Target, a DUF7124 domain-containing protein from unclassified Halobacteriales (possibly a single domain of it): MSVVHDSETGEMALAFSLTAVKRLANPAAAFEDARTWSRHVGIVGDDVAAIEAFVDRHGLQQDFEQGDRDRWLALAELAEASSAPRKVHVGAGPERRPFAEQAGWEYLIVDDAAAKAGWELTPPDEPADSRDRRDTGMPADEEGPLERLRRLFGG

Starting binder, an 88-residue helical minibinder: HGLIEAFKSMPEEEQRRFLEAMLDAKVVKAFFKEVAKYFGGDNKAFFDEMTEFSVVILEHAKEEGLNVEELRKALVEALRELRELFKQ

This is the structural model for those sequences.
Amino acid sequence: MSVVHDSETGEMALAFSLTAVKRLANPAAAFEDARTWSRHVGIVGDDVAAIEAFVDRHGLQQDFEQGDRDRWLALAELAEASSAPRKVHVGAGPERRPFAEQAGWEYLIVDDAAAKAGWELTPPDEPADSRDRRDTGMPADEEGPLERLRRLFGG
Amino acid sequence: HGLIEAFKSMPEEEQRRFLEAMLDAKVVKAFFKEVAKYFGGDNKAFFDEMTEFSVVILEHAKEEGLNVEELRKALVEALRELRELFKQ
Repeated sequence: MSVVHDSETGEMALAFSLTAVKRLANPAAAFEDARTWSRHVGIVGDDVAAIEAFVDRHGLQQDFEQGDRDRWLALAELAEASSAPRKVHVGAGPERRPFAEQAGWEYLIVDDAAAKAGWELTPPDEPADSRDRRDTGMPADEEGPLERLRRLFGG
Repeated sequence: HGLIEAFKSMPEEEQRRFLEAMLDAKVVKAFFKEVAKYFGGDNKAFFDEMTEFSVVILEHAKEEGLNVEELRKALVEALRELRELFKQ
């Protein structure tokens, strides 16, 4: 019995969160490497100005135009627009997996993506230097969403 | 996080009716716009919460074998339109 080595891979759309890409020791090298096997490579996140500044600072080629969309909406619209057979979102932690999957993306944490690709990471305790940590209040009251919906539309 | 808890506490029949109504982007937009009143003008917090809620109800729709793709399209369209509205 012989083993057939299949070196052909599908093309990928690869979208990092800003927090995840900041975990890479050399983002430019990672982007250059990723482009050899990905159709699209870019960053999506909650702070588009911070992304643009990061892209500029590191000389990255950004393939995504997020505009004023939030991260989830951007992923969902990109999934519809991209012809890539696989769509992978790389985030900083596991808690965002349902967000990515429900936007139509496979999800990897950056530790796993870096291990698979051979990318070097920064030390785990390095602070996120551009992340906005200001917390805004959630709605104080629990309300029945069905009851509110029915009131709004003549329930 | 009252909205998510309220949905999870609903009887299954009410959850299904809610999800079926939410297949229409106009219904989603009106519902989210009403919810926005409770955020005191904090649009970032509002959109963060609506995104979280959207993921929860999409996960539920998937588990129940409902039309996840159609629900996602309605949610995406409504959120896009509300972002435009809240910018103006």

Binder helices 4 and 5 lie against target Trp72, Leu73 and the stretch from Pro98 to Ala103, beside a charged loop of Asp68, Arg69 and Asp70. Helices 2 and 3 reach Arg148 and Leu149 in the target's C-terminal tail. No binding measurements enter this account; every structure and effect is a prediction.

## Trial 1

The starting binder is the parent sequence for p.Leu23Phe/p.Asp48Ser. Neither Leu23 in helix 2 nor Asp48 in helix 4 keeps up contact with the target. If the binder takes on both substitutions, its engagement will likely be enhanced.

The new side chains also stay clear, but the binder repositions. Its Glu52 gains a salt bridge to target Arg96 and its Arg72 settles against Gln102, while its Thr51 leaves Phe99. Any benefit seems indirect and cannot be assigned to either substitution. The variant becomes the parent sequence.

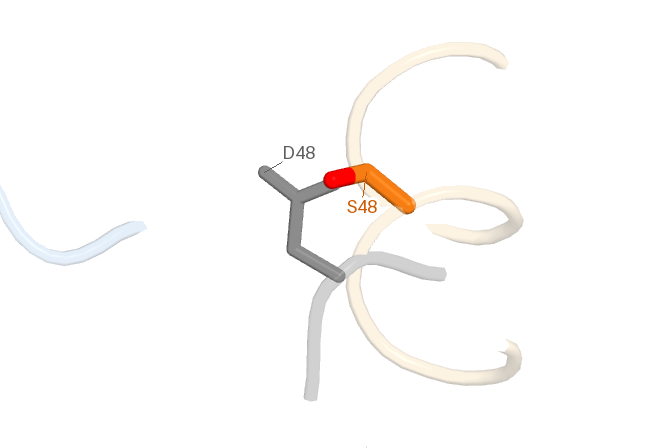
Binder p.Asp48Ser, with the old side chain gray, the new one orange and no target residue (blue in the close-ups) near enough to draw. Here and below, any dashes link polar atoms that lie close in one sampled model; some don't hold up in repeat predictions, and the text doesn't count them.

## Trial 2

In p.Val28Ala/p.Phe39Ile, a helix 3 residue and a loop residue both shrink, neither having a lasting target contact. Computed for this pair: much tighter binding.

Ala28 and Ile39 remain off the interface. Elsewhere, binder Lys44 hydrogen-bonds to the backbone of target Asp46, Thr51 leans on Asp70, and Arg83 trades a backbone hydrogen bond with Asp68 for a salt bridge. Binder Arg72 eases off Gln102, and Leu79 off Trp72. Smaller side chains may let the helices settle differently. Both substitutions are carried forward.

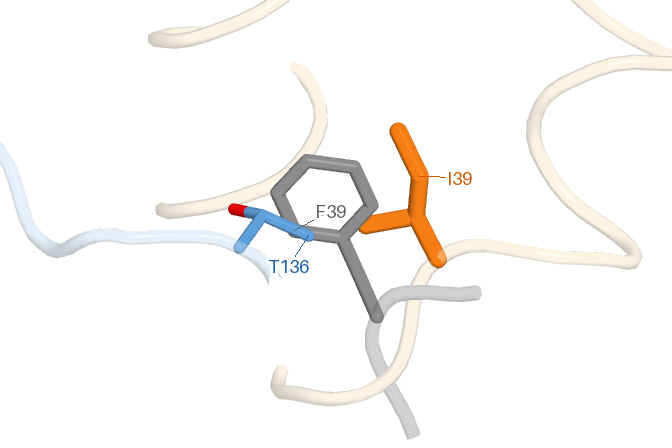
Binder p.Phe39Ile, shown with target Thr136.

## Trial 3

The pair p.Glu52His/p.Leu79His replaces binder Glu52, salt-bridged to target Arg96, and Leu79 in helix 5, which rests on target Leu73. With these substitutions, the binder is expected to bind less tightly.

His52 finds no stable partner, while His79 meets target Trp72 and Leu73. Binder Leu58 loses Trp72, Lys44 loses Asp46, and Arg83 moves its salt bridge to Asp70. The missing charge pair, or a polar ring on a hydrophobic patch, could account for the decline. The parent sequence stays.

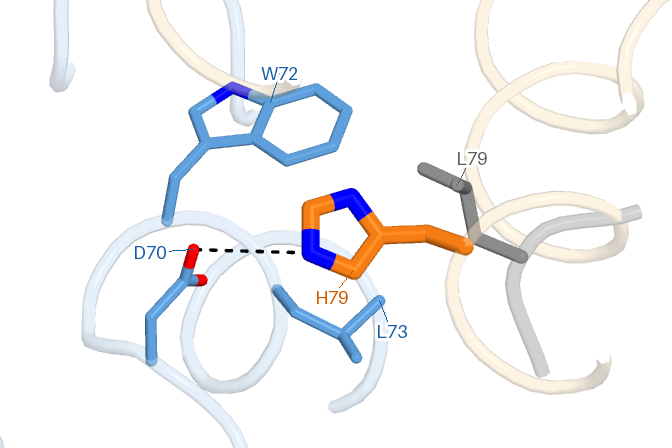
Binder p.Leu79His beside target Asp70, Trp72 and Leu73.

## Trial 4

Binder Phe7 in helix 1 grazes target Leu149, and Ser48 grazes Asp70. In the p.Phe7Tyr/p.Ser48Ile variant, predicted recognition of the target is far poorer.

The complex cannot be modelled reliably, so the new contacts are unknown. A branched hydrocarbon may sit badly near Asp70, or the added hydroxyl may disturb the binder's own packing. Neither substitution is kept.

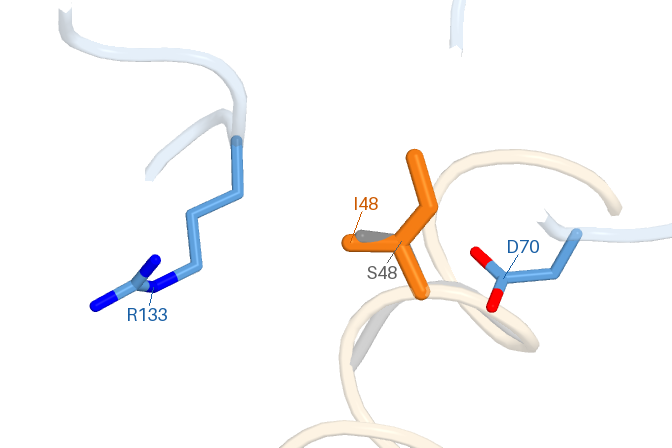
Binder p.Ser48Ile near target Asp70 and Arg133, with the variant laid onto the earlier design's pose.

## Trial 5

Next is p.Phe18Val/p.Arg80His. Binder Phe18 in helix 2 nestles against target Leu149 and Phe153, and Arg80 in helix 5 forms salt bridges with target Glu77 and Glu80. If the binder takes on this pair, its engagement will likely be severely impaired.

Val18 keeps only Phe153, which binder Met22 now also touches. His80 merely brushes Leu73 and Glu77. Histidine is short and mostly uncharged, so it probably cannot serve the glutamates as arginine does, though lost hydrophobic contact at position 18 may matter too. The variant is dropped.

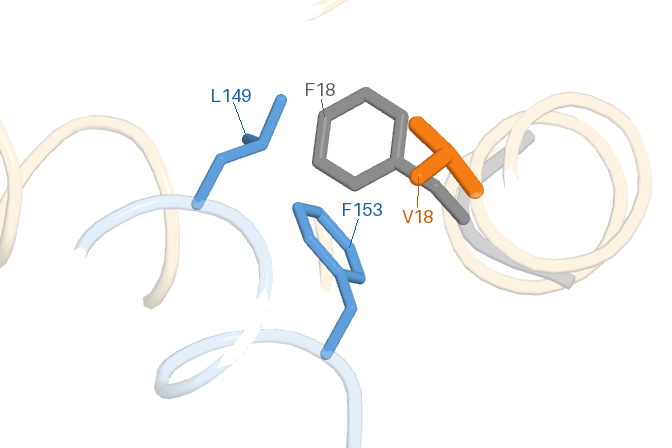
Binder p.Phe18Val with target Leu149 and Phe153.

## Trial 6

The pair p.Tyr38Phe/p.Arg72Lys alters binder Tyr38, which lies along target Arg148 and hydrogen-bonds to it, and binder Arg72, which contacts target Trp72 and Ala103 and hydrogen-bonds to the Gln102 backbone. Computed for this pair: much weaker binding.

No dependable arrangement of the complex emerges. Phenylalanine lacks the hydroxyl, and lysine keeps the charge without arginine's flat, hydrogen-bonding guanidinium group. Either loss could be responsible, and the parent sequence stands.

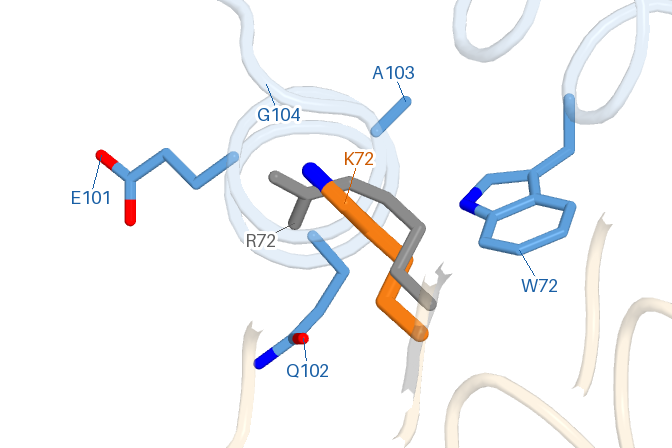
Binder p.Arg72Lys among target Trp72, Glu101, Gln102, Ala103 and Gly104.

## Trial 7

In p.Ala6Glu/p.Arg72Lys, binder Ala6 in helix 1 starts out against target Leu146, and Arg72 has its contacts with Trp72, Gln102 and Ala103. With these substitutions, the binder is expected to bind far less tightly.

Its placement is again uncertain. The recurrence casts suspicion on Lys72, although a glutamate beside a leucine is also a plausible liability. Neither is retained.

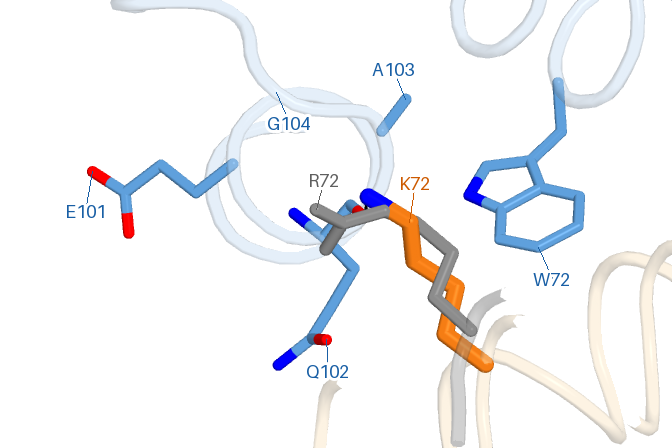
Binder p.Arg72Lys, drawn with target Trp72 and Glu101 through Gly104.

## Trial 8

Binder Phe31 in helix 3 touches target Leu149, and Glu52 pairs with Arg96. In the p.Phe31Trp/p.Glu52Tyr variant, modelled recognition is much poorer.

There is no trustworthy complex to inspect. Tryptophan may be too bulky for the space, and tyrosine cannot supply a negative charge to Arg96. The parent sequence is unchanged.

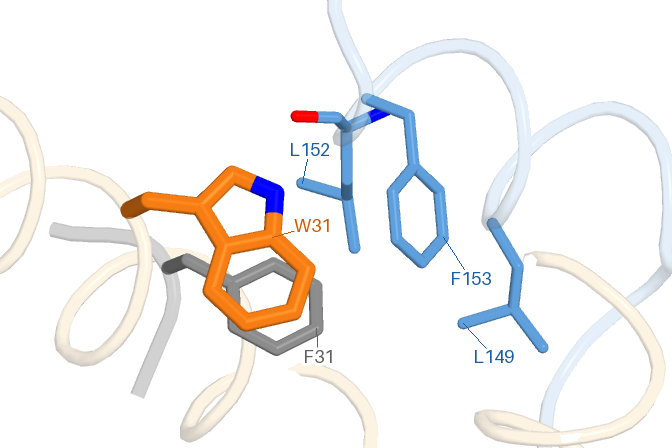
Binder p.Phe31Trp near target Leu149, Leu152 and Phe153.

## Trial 9

The pair p.Arg17Leu/p.Leu58Glu replaces binder Arg17, which hydrogen-bonds to the backbone of target Phe153, and Leu58 in helix 4, which lies against Trp72 and Gln102. If the binder takes on both, its engagement will likely be greatly impaired.

The variant has no well-defined docking position. Burying a carboxylate against the tryptophan would probably be costly, and a leucine side chain cannot make Arg17's hydrogen bond. Both are discarded.

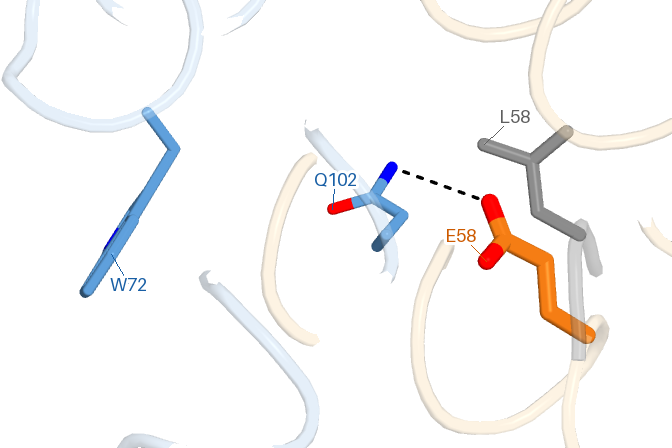
Binder p.Leu58Glu with target Trp72 and Gln102.

## Trial 10

The single substitution p.Arg83Lys affects a helix 5 residue that forms a salt bridge with target Asp68, close to the like charge of Arg69. Computed for p.Arg83Lys: weaker binding.

Lys83 touches Asp68 and hydrogen-bonds to its backbone, but the salt bridge is gone. Positive charge alone appears insufficient, and arginine's reach and geometry probably suit this carboxylate better. Arg83 stays.

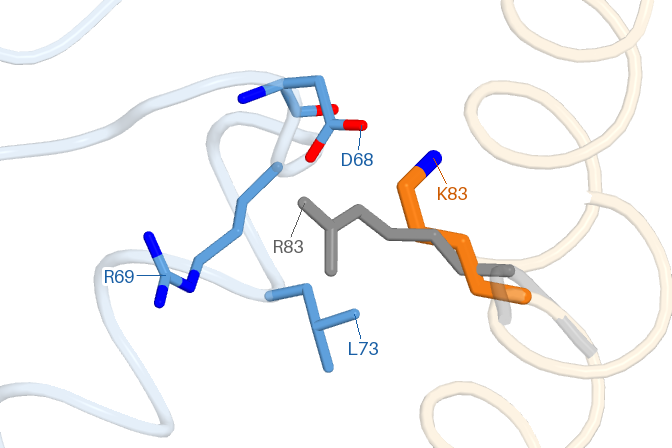
Binder p.Arg83Lys beside target Asp68, Arg69 and Leu73.

## Trial 11

In p.Ile39Ala/p.Val76Ala, binder Ile39 has no persistent target contact, whereas Val76 in helix 5 presses on target Trp72. With these substitutions, the binder is expected to bind much less tightly.

The predicted complex is too uncertain to read. Ala76 may leave a gap beside the tryptophan, and Ala39 may be too small to support the binder's fold. The parent sequence is retained.

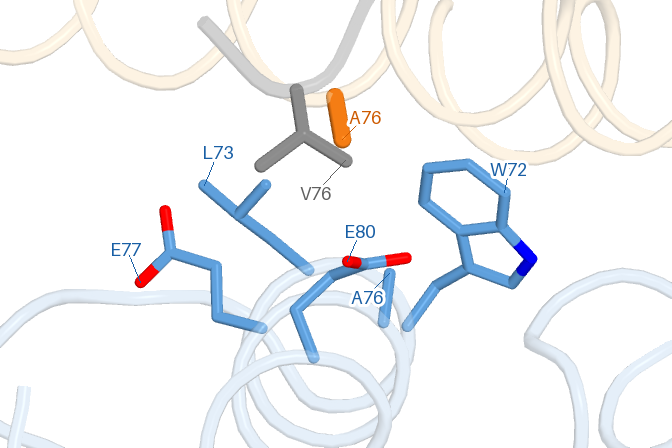
Binder p.Val76Ala with target Trp72, Leu73, Ala76, Glu77 and Glu80.

## Trial 12

Binder Met10, in a loop, lies against target Leu149, and Arg80 bridges to target Glu77 and Glu80. In the p.Met10Lys/p.Arg80Ala variant, predicted recognition is poorer.

The binder sits differently. Lys10 disengages, and Ala80 only skims Leu73 and Glu77. Binder Phe18 and Phe31 lose Leu149, and Ala21 loses Phe153. A charge in this hydrophobic cluster may loosen the target's tail, and the lost salt bridges probably add to the cost. The variant is set aside.

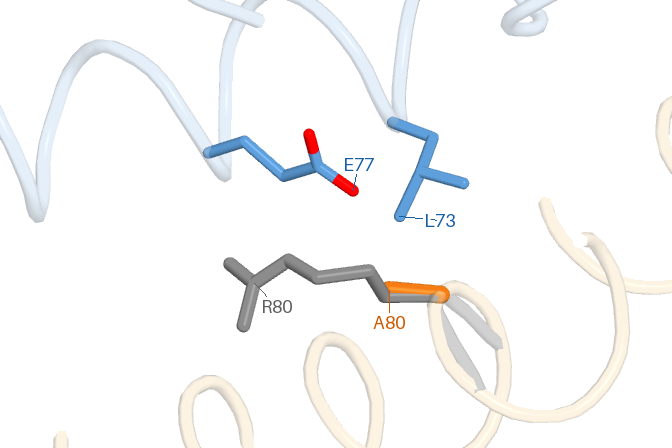
Binder p.Arg80Ala near target Leu73 and Glu77, with the old binder laid onto the new pose.

## Trial 13

The pair p.Glu52Lys/p.Arg72Gln changes binder Glu52, the partner of target Arg96, and binder Arg72, which spans Trp72, Gln102 and Ala103. If the binder takes these on, its engagement will likely be sharply impaired.

No credible binding mode is found. Lys52 would face a like charge, and Gln72 is shorter than arginine and neutral. This fits the earlier results at both positions without isolating either. The parent sequence holds.

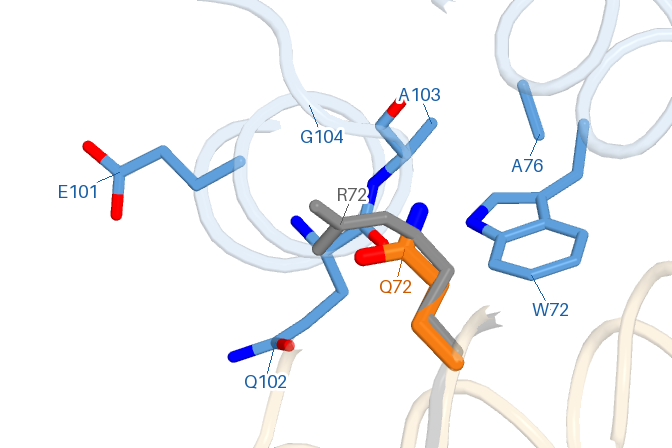
Binder p.Arg72Gln with target Trp72, Ala76 and Glu101 through Gly104, the variant laid onto the earlier design's pose.

## Trial 14

In p.Phe7Leu/p.Lys62His, both original binder residues are peripheral: Phe7 brushes target Leu149, and Lys62 in helix 4 brushes Glu101 and Gln102. Computed for this pair: far weaker binding.

The binder cannot be placed with any certainty, which such light contacts do not explain. Phe7 may have a role within the binder's fold. Neither substitution is carried forward.

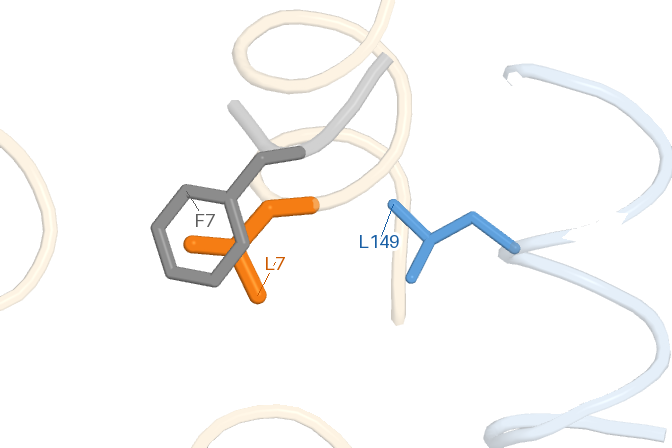
Binder p.Phe7Leu with target Leu149.

## Trial 15

Binder Leu3 in helix 1 lightly touches target Pro145, and Glu49 in helix 4 rests against Thr136. With p.Leu3Phe/p.Glu49Leu, the binder is expected to bind less tightly.

Phe3 grazes Pro145 and Leu149, Leu49 grazes Thr136 and Met138, and binder Ile39 gains contact with Met138. The added hydrophobic surface seems to find no snug fit. The parent sequence stays.

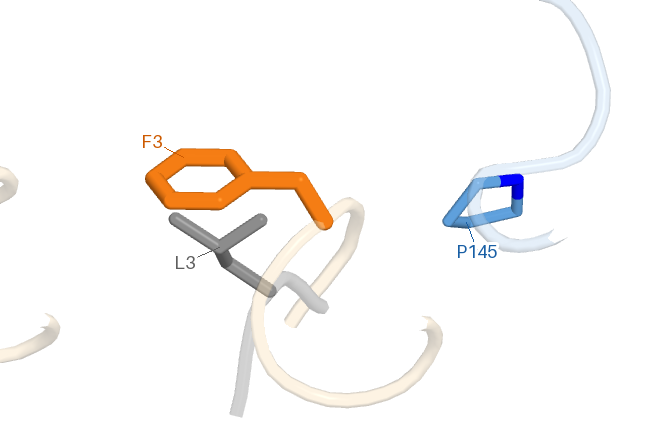
Binder p.Leu3Phe near target Pro145.

## Trial 16

Binder Thr51 in helix 4 hydrogen-bonds to target Asp70 and sits against both Asp70 and Trp72. In the p.Thr51Ser variant, predicted recognition is much better.

Ser51 keeps the hydrogen bond and the Trp72 contact but no longer presses on Asp70. Binder Ala21 lets go of Phe153, and Val55 of Gln102. Removing the methyl group may relieve crowding at the aspartate while preserving the useful hydroxyl. The substitution is kept.

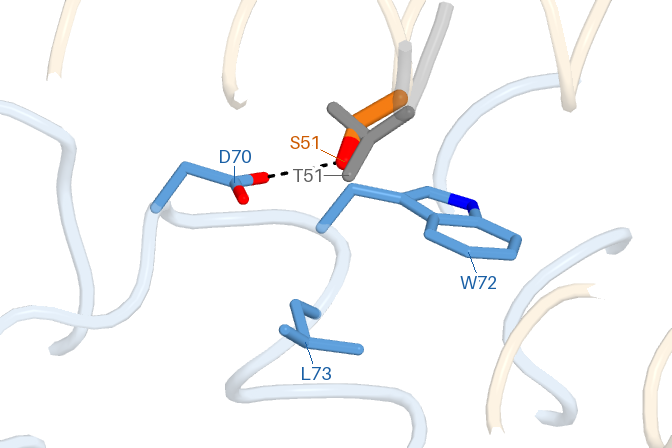
Binder p.Thr51Ser with target Asp70, Trp72 and Leu73.

## The resulting design

The best design overall carries p.Leu23Phe/p.Val28Ala/p.Phe39Ile/p.Asp48Ser/p.Thr51Ser. It is predicted to bind far better than the starting binder, through a confidently modelled interface.

Final binder: HGLIEAFKSMPEEEQRRFLEAMFDAKVAKAFFKEVAKYIGGDNKAFFSEMSEFSVVILEHAKEEGLNVEELRKALVEALRELRELFKQ

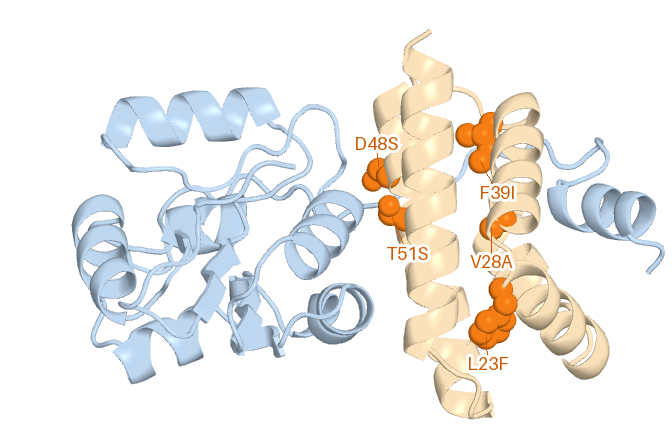
The whole final complex, target pale blue and binder pale orange, with side chains that differ from the start as orange spheres.

## What this target wants

The predictions favor helices 4 and 5 closing around target Trp72, with binder Ser51, Ser54, Val55, Leu58 and Val76 against it and Leu79 on neighboring Leu73. Positions 55, 58, 76 and 79 appear suited to aliphatic side chains, and position 51 to a small hydroxyl for Asp70.

Around this core, they favor binder Glu52 opposite target Arg96, Glu59 hydrogen-bonding to Gln102, and arginines at 72 for the Gln102 backbone, at 80 for Glu77 and Glu80, and at 83 for Asp68. Only the preferences at 51 and 83 rest on single substitutions; the others are inferred from paired changes or contacts alone.

The predictions argue against replacing those arginines, even with lysine, removing the acid at 52, and putting polar or shortened side chains on the hydrophobic patch. They also suggest caution with the binder's nonpolar residues facing the target's tail, and give no support to extra bulk at the rim.